Side-chain swaps in an antibody Fv designed against a NIPSNAP domain-containing protein

The target is a NIPSNAP domain-containing protein from Pseudomonadota.

Target sequence: MTRLVEIRTYRLKPGVAEAFHHAVHTVAVPMLKSRNMDVVAYGHSDHEEATYYLIRSYASRAALEAEQDAFYGSSEWKNGPRAELVDRIETYMNTLIWLSEDAIISMRELNKA

Starting Fv, numbered sequentially along each chain: VH: EVQLVESGGVLVKPGGSLKLSCAASGFSMSQSSMSWVRQTPEKRLEWVATIGHLGILKYYTDDVKGRFTVSRDNARNNLFLQMSHLRSEDTGIYYCSRIDFFGALDFWGRGTTLTVSS VL: DIQMTQSPTSLSVSVGETVTITCRISENIYNDLAWYQQKEGKSPQLLVYAASKLADGVPSRFSGSGSGTQYSLKINSLQSEDFGNYYCQHLSYGMITFGGGTKVEIK

Predicted starting complex, target first:
Amino acid sequence: MTRLVEIRTYRLKPGVAEAFHHAVHTVAVPMLKSRNMDVVAYGHSDHEEATYYLIRSYASRAALEAEQDAFYGSSEWKNGPRAELVDRIETYMNTLIWLSEDAIISMRELNKA
Amino acid sequence: EVQLVESGGVLVKPGGSLKLSCAASGFSMSQSSMSWVRQTPEKRLEWVATIGHLGILKYYTDDVKGRFTVSRDNARNNLFLQMSHLRSEDTGIYYCSRIDFFGALDFWGRGTTLTVSS
Amino acid sequence: DIQMTQSPTSLSVSVGETVTITCRISENIYNDLAWYQQKEGKSPQLLVYAASKLADGVPSRFSGSGSGTQYSLKINSLQSEDFGNYYCQHLSYGMITFGGGTKVEIK
């Protein structure tokens, strides 16, 4: 079985990567998970400049749009971490690929420490 | 540099059909939701349609539902508005625009003029 | 349905005066309000987003404020290049609403 995987990468403003990670780890990811969205892995990228990744999986392109529209349009997101996170982003890019469930299981190991 | 260029606006008789296009450059359109906004001769801005970044979710203002269809071709960085059963009230300048993280329209095209007149 | 009421409809002012334009919305919009300037013969351009954040290149004499159901655009020490039409805007889920517009004319 395959799932649609979104690999989102952020270039962050200088000097904010730790604050960004703190807000992602303690606020945004728990909020995403509470809505049953599949957060596969997230964290600092292995770069000298402030870059960051967020990997999520979805059943389909339609599921991705519907789940993201519901989450990012919600009052919980808008009243919660949105401003803090978005203000720290310089630019971002999403890549969408279809991966097997086994590949996704292996990818989850990125955050098991 | 981000650019949006609309085309296809012409003079059309009531009841006619027309397809507007918007060519995007300087960004990957597949990363953004996009909208069509029209400006009436009285200078009012009226939202027409919004389409999600993968082209699945589509939203329309009530008076165009069933008559207009928004679509996108992300591979070619193009946005479209298919219009049918045109009315004189559809007359205006049609803009395409990009939606940012806060729901603002951060880039607008130059517009294309549609006139619906007998 | 979200209702947006923009006031005043028009203003006649002198260079150097302070202008305030107000937008009232029928429900709380969580500061998701934008302001646009449209000069004669041009497309609208983003001035303010997220109620109070200036878009790139916008002079500091412009400022946005407000929360909840009422928001304002302020132009301190208006310059001759600031005349034109101003619009507020909100997006909820994919549906966009504009205010009726304010024409700012030099007296």

All structures and binding effects described here are computed, and none is measured.

1. The first trial combines heavy-chain Q31N with light-chain Y93H. Gln31 hydrogen-bonds to target Tyr92 and Asn94 and lies against Met93, while Tyr93 covers target Asp69, Ala70 and Gly73 and bonds to the Gly73 backbone. The predicted effect on affinity is strongly detrimental. Asn31 keeps only some of the hydrogen bonds, and His93 makes no lasting contact. Both shorter side chains may lack the necessary reach.

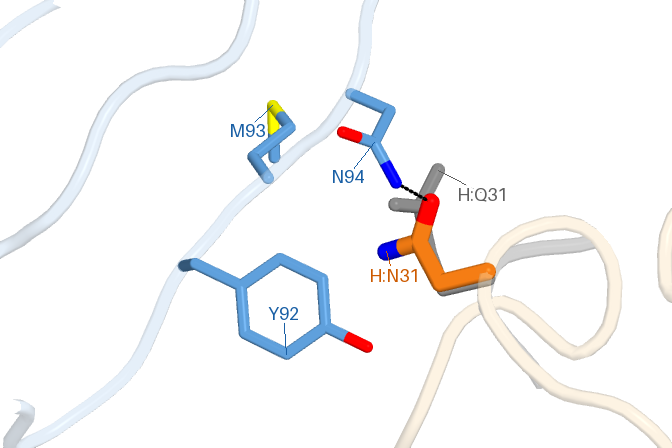
Heavy-chain Q31N beside target Tyr92, Met93 and Asn94, with the old side chain gray, the new one orange and the target blue. The close-ups each come from a single predicted structure, whose polar contacts are dashed; the description keeps to bonds found in a majority of the models.

2. Heavy-chain F101L replaces a CDR-H3 ring that rests on target Val86 and Tyr92. Its computed effect on binding is favorable, and the variant becomes the parent. Leu101 touches the same two residues, so its contacts do not explain the gain, although a smaller hydrophobic group may fit more easily.

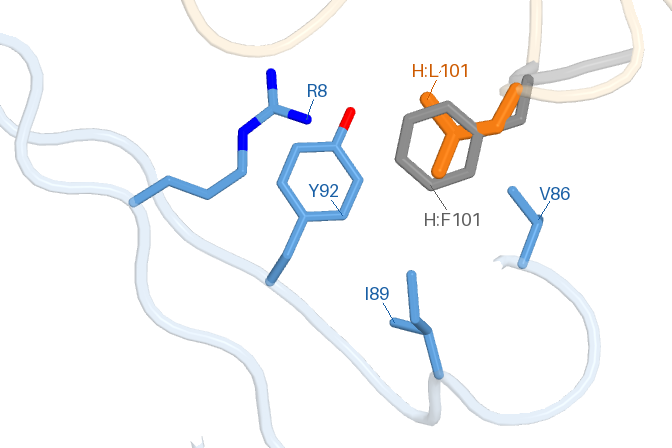
Heavy-chain F101L with target Arg8, Val86, Ile89 and Tyr92.

3. In heavy-chain G52A+F102W, Gly52 of CDR-H2 only grazes target Glu65, and Phe102 contacts target Arg82, Ala83 and Val86. The variant is predicted to bind more tightly than the parent and replaces it. Ala52 now presses on Glu65, and Trp102 spans Ala83, Val86 and Asp87. The added methyl and the broader ring could each improve packing against the target helices.

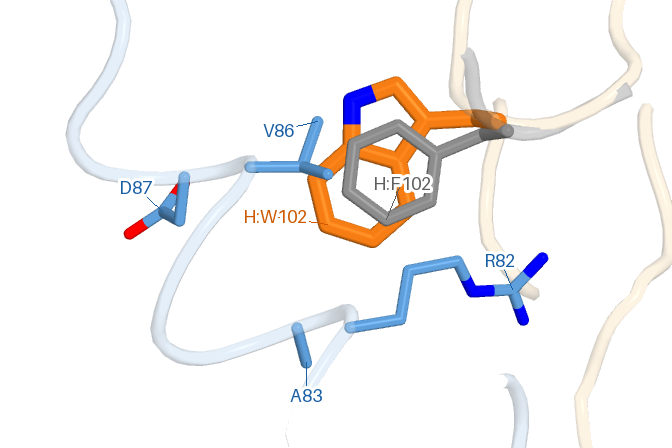
Heavy-chain F102W with target Arg82, Ala83, Val86 and Asp87.

4. Heavy-chain S30G+H53T+I56V is joined by light-chain Y93K. Ser30 has no stable partner, His53 skims target Leu64, Glu65 and Gln68, Ile56 meets target Arg61, Ala62 and Glu65, and Tyr93 covers target Asp69, Ala70 and Gly73. The modelled interaction loses strength against the parent. Thr53 gains a backbone hydrogen bond to Glu65, but Val56 gives up Arg61 and Lys93 hardly reaches the target. Loss of the tyrosine ring is one plausible cause.

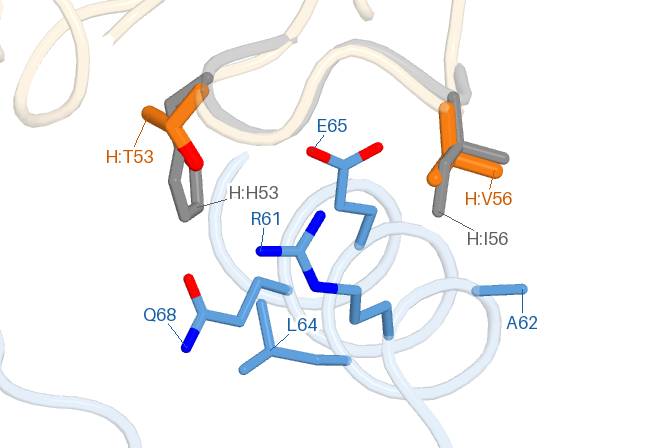
Heavy-chain H53T+I56V with target Arg61, Ala62, Leu64, Glu65 and Gln68.

5. Light-chain Y93K is now tried alone, removing the CDR-L3 ring from target Asp69, Ala70 and Gly73. The expected effect on affinity is detrimental. Lys93 forms no persistent contact, despite the acidic Asp69 nearby. This patch of small residues apparently suits a flat ring better than a flexible, charged chain.

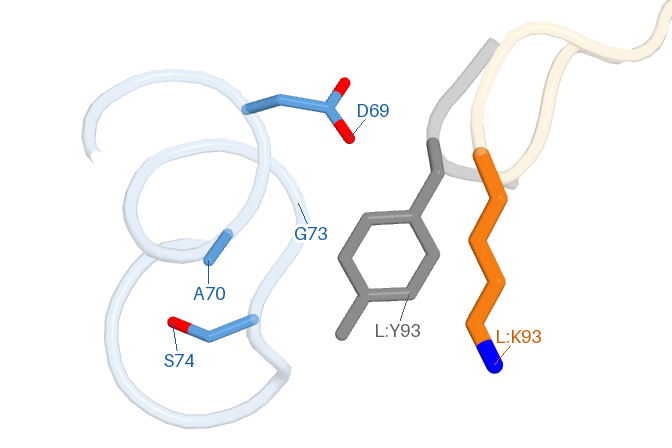
Light-chain Y93K with target Asp69, Ala70, Gly73 and Ser74.

6. Light-chain L91E alters a residue whose backbone hydrogen-bonds to target Lys78. The effect on binding is computed to be unfavorable. Glu91 loses that bond and forms no salt bridge in its place. The leucine may help position the loop, which a nearby complementary charge cannot ensure.

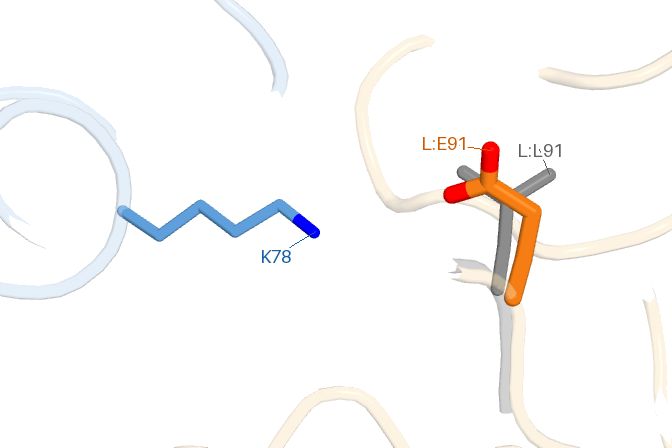
Light-chain L91E with target Lys78.

7. Heavy-chain Y59F+L101F is combined with light-chain D32Y+S92G. Tyr59 hydrogen-bonds to target Asp69, Leu101 sits on target Val86 and Tyr92, Asp32 forms salt bridges with target Lys78 and Arg82, and Ser92 brushes Lys78. Predicted binding is far looser than the parent's. The variant cannot be placed reliably on the target, so its contacts are unknown. Removing a hydroxyl and a charge while undoing F101L probably imposes several costs at once.

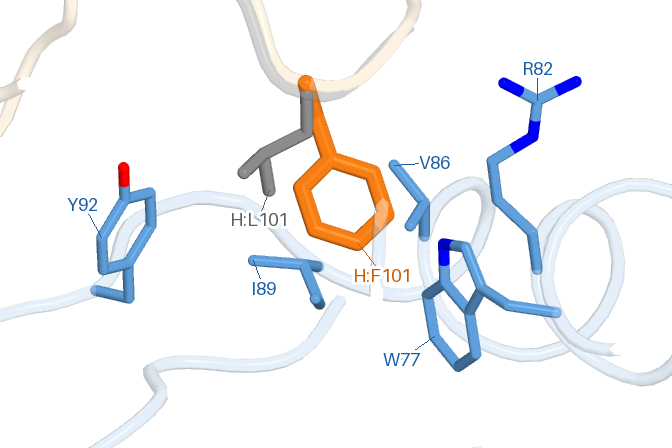
Heavy-chain L101F, overlaid on the parent's pose, with target Trp77, Arg82, Val86, Ile89 and Tyr92.

8. Light-chain S92N+Y93W changes the serine at the edge of target Lys78 and the tyrosine over target Asp69, Ala70 and Gly73. The computed interaction is weaker than the parent's. Asn92 remains peripheral, while Trp93 trades Asp69 for Ser74. Light-chain Leu91 loses its bond to Lys78, and light-chain Asp32 no longer packs against that lysine. The bulkier ring may displace its neighbors.

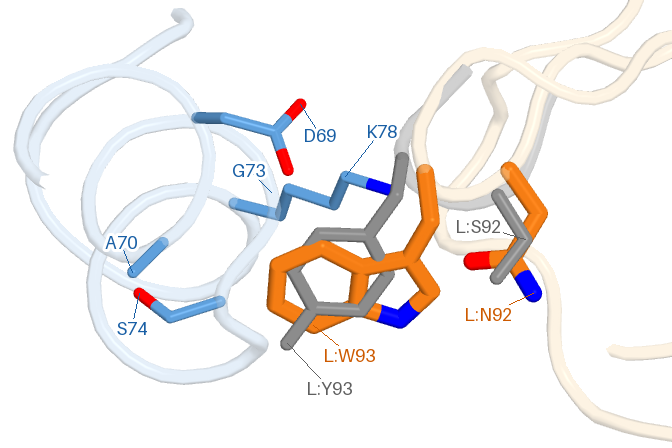
Light-chain S92N+Y93W with target Asp69, Ala70, Gly73, Ser74 and Lys78.

9. Heavy-chain S28L+I56V+G103D accompanies light-chain S92N. Ser28 and Gly103 have no regular target contact, Ile56 meets target Arg61, Ala62 and Glu65, and Ser92 just reaches target Lys78. The predicted effect on affinity is beneficial, and all four swaps pass into the new parent. Leu28 settles against target Met93, and Asp103 forms salt bridges with Lys78 and Arg82. Val56 loses Arg61, and Asn92 has no steady partner. The new hydrophobic contact and the charge pairing are the likeliest contributors, though neither is tested alone.

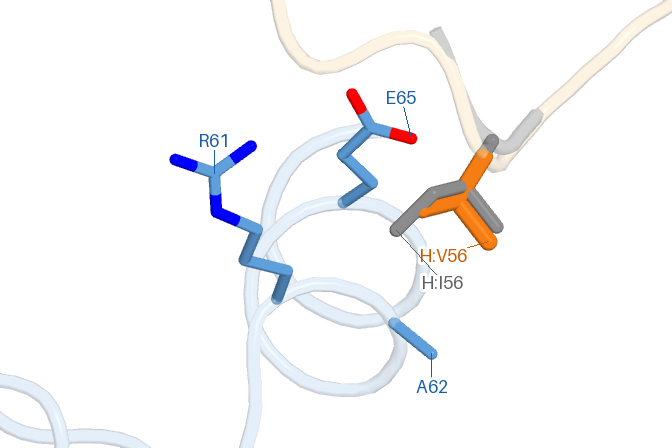
Heavy-chain I56V with target Arg61, Ala62 and Glu65.

10. Heavy-chain L101Y is paired with light-chain Y93V. Leu101 contacts target Val86 and Tyr92, while Tyr93 now covers target Asp69, Ala70, Gly73 and Ser74 and bonds to the Gly73 backbone. The modelled effect on binding is highly unfavorable. Tyr101 keeps both partners, but Val93 scarcely touches its patch, and heavy-chain Gln31 loses its bond to Tyr92. Valine is probably too short, and a ring at 101 may again fit less well than leucine.

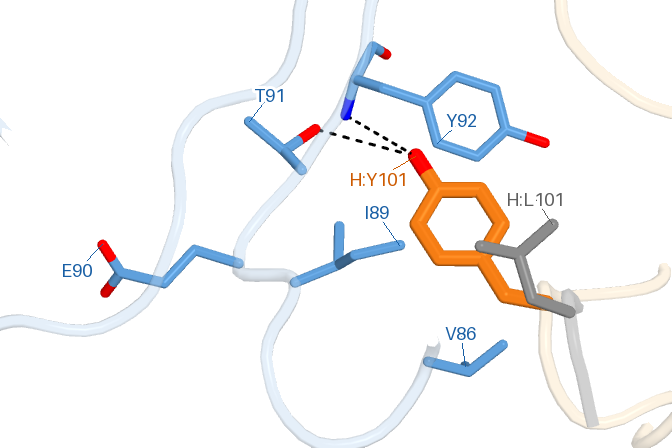
Heavy-chain L101Y with target Val86, Ile89, Glu90, Thr91 and Tyr92.

11. Heavy-chain H53Y enlarges a residue in marginal contact with target Leu64, Glu65 and Gln68. Binding is predicted to be on par with the parent, which is retained. Tyr53 leans on Leu64 and hydrogen-bonds to target Glu6. The cost of stripping water from these polar groups may cancel the benefit.

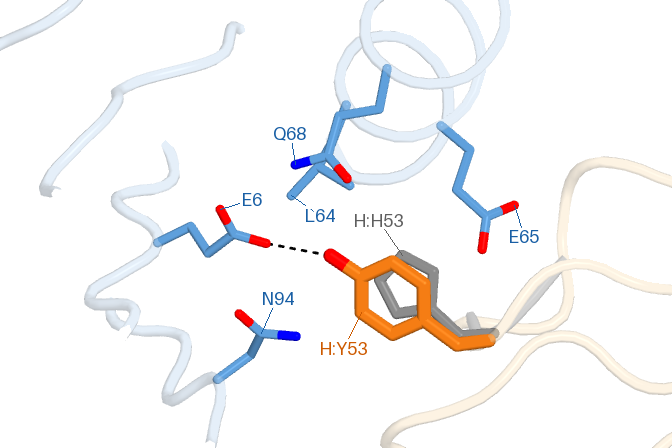
Heavy-chain H53Y with target Glu6, Leu64, Glu65, Gln68 and Asn94.

12. In heavy-chain L54V+D103K, the original leucine nestles among target Arg61, Leu64, Glu65 and Leu96, and the aspartate pairs with target Lys78 and Arg82. The modelled interaction weakens relative to the parent. Val54 falls short of both target leucines, and Lys103 forfeits the salt bridges. Reduced hydrophobic burial and repulsion between like charges could both contribute.

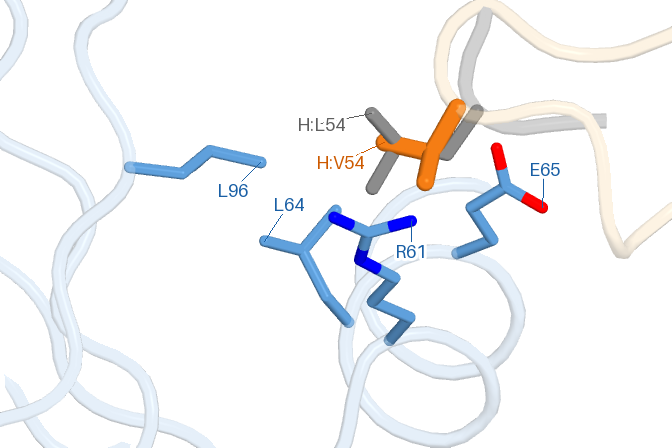
Heavy-chain L54V with target Arg61, Leu64, Glu65 and Leu96.

13. Heavy-chain L54F+G55S+D103Y is tried with light-chain Y30K. Leu54 occupies the site around target Leu64 and Leu96, the Gly55 backbone bonds to target Glu65, Asp103 bridges target Lys78 and Arg82, and Tyr30 touches target Asn79. The expected effect on affinity is severely detrimental. Phe54 loses its packing on Leu64 and Glu65, Ser55 loses the backbone bond, and Lys30 keeps Asn79. Tyr103 bonds to the backbone of target Tyr72 and Gly73, which seems not to offset the missing salt bridges and poorer CDR-H2 fit.

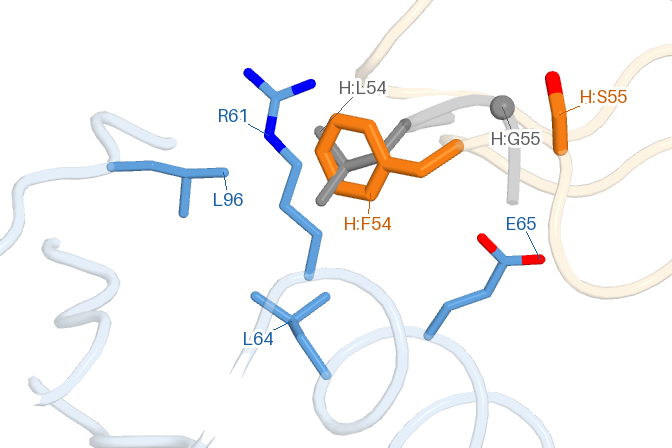
Heavy-chain L54F+G55S with target Arg61, Leu64, Glu65 and Leu96.

14. Heavy-chain V56I reverses an earlier swap, at a valine that rests on target Ala62 and bonds through its backbone to target Glu65. The computed effect on binding is essentially null, and valine stays. Ile56 adds packing on Arg61 and Glu65, but the backbone bond common to both residues may matter more. I56V therefore probably contributed little in trial 9.

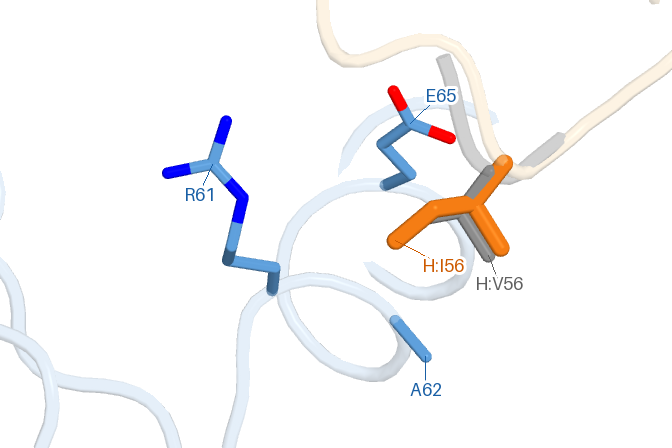
Heavy-chain V56I with target Arg61, Ala62 and Glu65.

15. Heavy-chain L54Y is combined with light-chain Y30L+L91Q+G94W. Leu54 contacts target Arg61, Leu64, Glu65 and Leu96, Tyr30 touches target Asn79, Leu91 bonds to target Lys78, and Gly94 grazes target Asp69. The variant is predicted to bind more loosely than the parent. Tyr54 and Leu30 keep their partners and Trp94 reaches target Gly73, but Gln91 loses the Lys78 bond, as Glu91 did. Heavy-chain Asp103 also parts from target Arg82, and heavy-chain Gln31 loses a bond to target Asn94. These polar losses may outweigh the added packing.

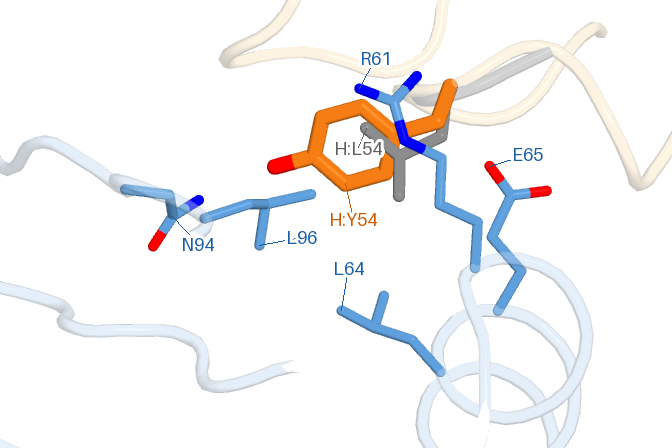
Heavy-chain L54Y with target Arg61, Leu64, Glu65, Asn94 and Leu96.

16. Heavy-chain A52G+H53T changes the alanine against target Glu65 and the histidine that skims target Leu64, Glu65 and Gln68. The modelled interaction keeps about the strength of the parent, which stands. Both new residues only brush Glu65. Unless the swaps offset each other, the Ala52 methyl matters little, hinting that F102W supplied the gain in trial 3.

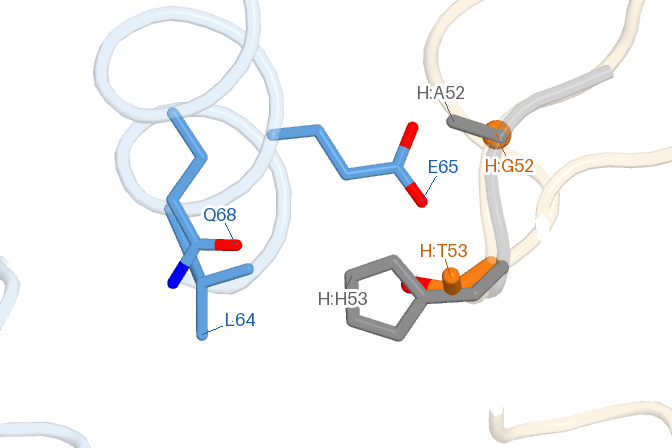
Heavy-chain A52G+H53T with target Leu64, Glu65 and Gln68.

The best design is that of trial 9, carrying heavy-chain S28L+G52A+I56V+F101L+F102W+G103D and light-chain S92N. It is predicted to bind far better than the starting Fv, with a confidently modelled interface.

Final sequence: VH: EVQLVESGGVLVKPGGSLKLSCAASGFLMSQSSMSWVRQTPEKRLEWVATIAHLGVLKYYTDDVKGRFTVSRDNARNNLFLQMSHLRSEDTGIYYCSRIDLWDALDFWGRGTTLTVSS VL: DIQMTQSPTSLSVSVGETVTITCRISENIYNDLAWYQQKEGKSPQLLVYAASKLADGVPSRFSGSGSGTQYSLKINSLQSEDFGNYYCQHLNYGMITFGGGTKVEIK

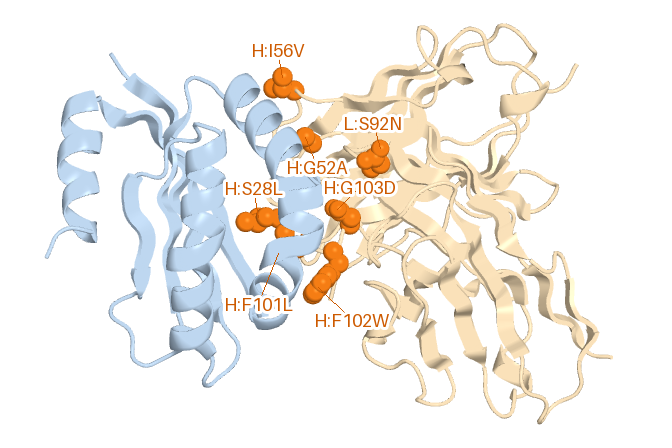
The final complex, with the target pale blue, the Fv pale orange and side chains that differ from the start as orange spheres.

The predictions favor a binder that grips the target's helices and the adjoining strand. Target Glu65 takes backbone hydrogen bonds from heavy-chain residues 54 to 57, with leucine at 54 reaching target Leu64 and Leu96, and glycine at 55. Heavy-chain Tyr59 offers a hydroxyl to target Asp69. Along the strand, heavy-chain Gln31 supplies a long polar side chain to target Tyr92 and Asn94, and heavy-chain Leu28 a hydrophobic one to Met93. Around target Val86, the preferred pair is heavy-chain Leu101 and Trp102.

Charge pairing favors aspartates at heavy-chain 103 and light-chain 32 for target Lys78 and Arg82, and light-chain Lys53 for target Asp87. Light-chain Tyr93 suits the patch around target Gly73, where every variant replacing it fares worse, and light-chain 91 is best left as leucine. Heavy-chain 52, 53 and 56 appear tolerant of the swaps tried.

Single swaps argue against lysine at light-chain 93, glutamate at light-chain 91 and phenylalanine at heavy-chain 101. With less certainty, since they were changed only in combination, the predictions also disfavor shortening heavy-chain Gln31, replacing heavy-chain Leu54 or Gly55, and removing either aspartate.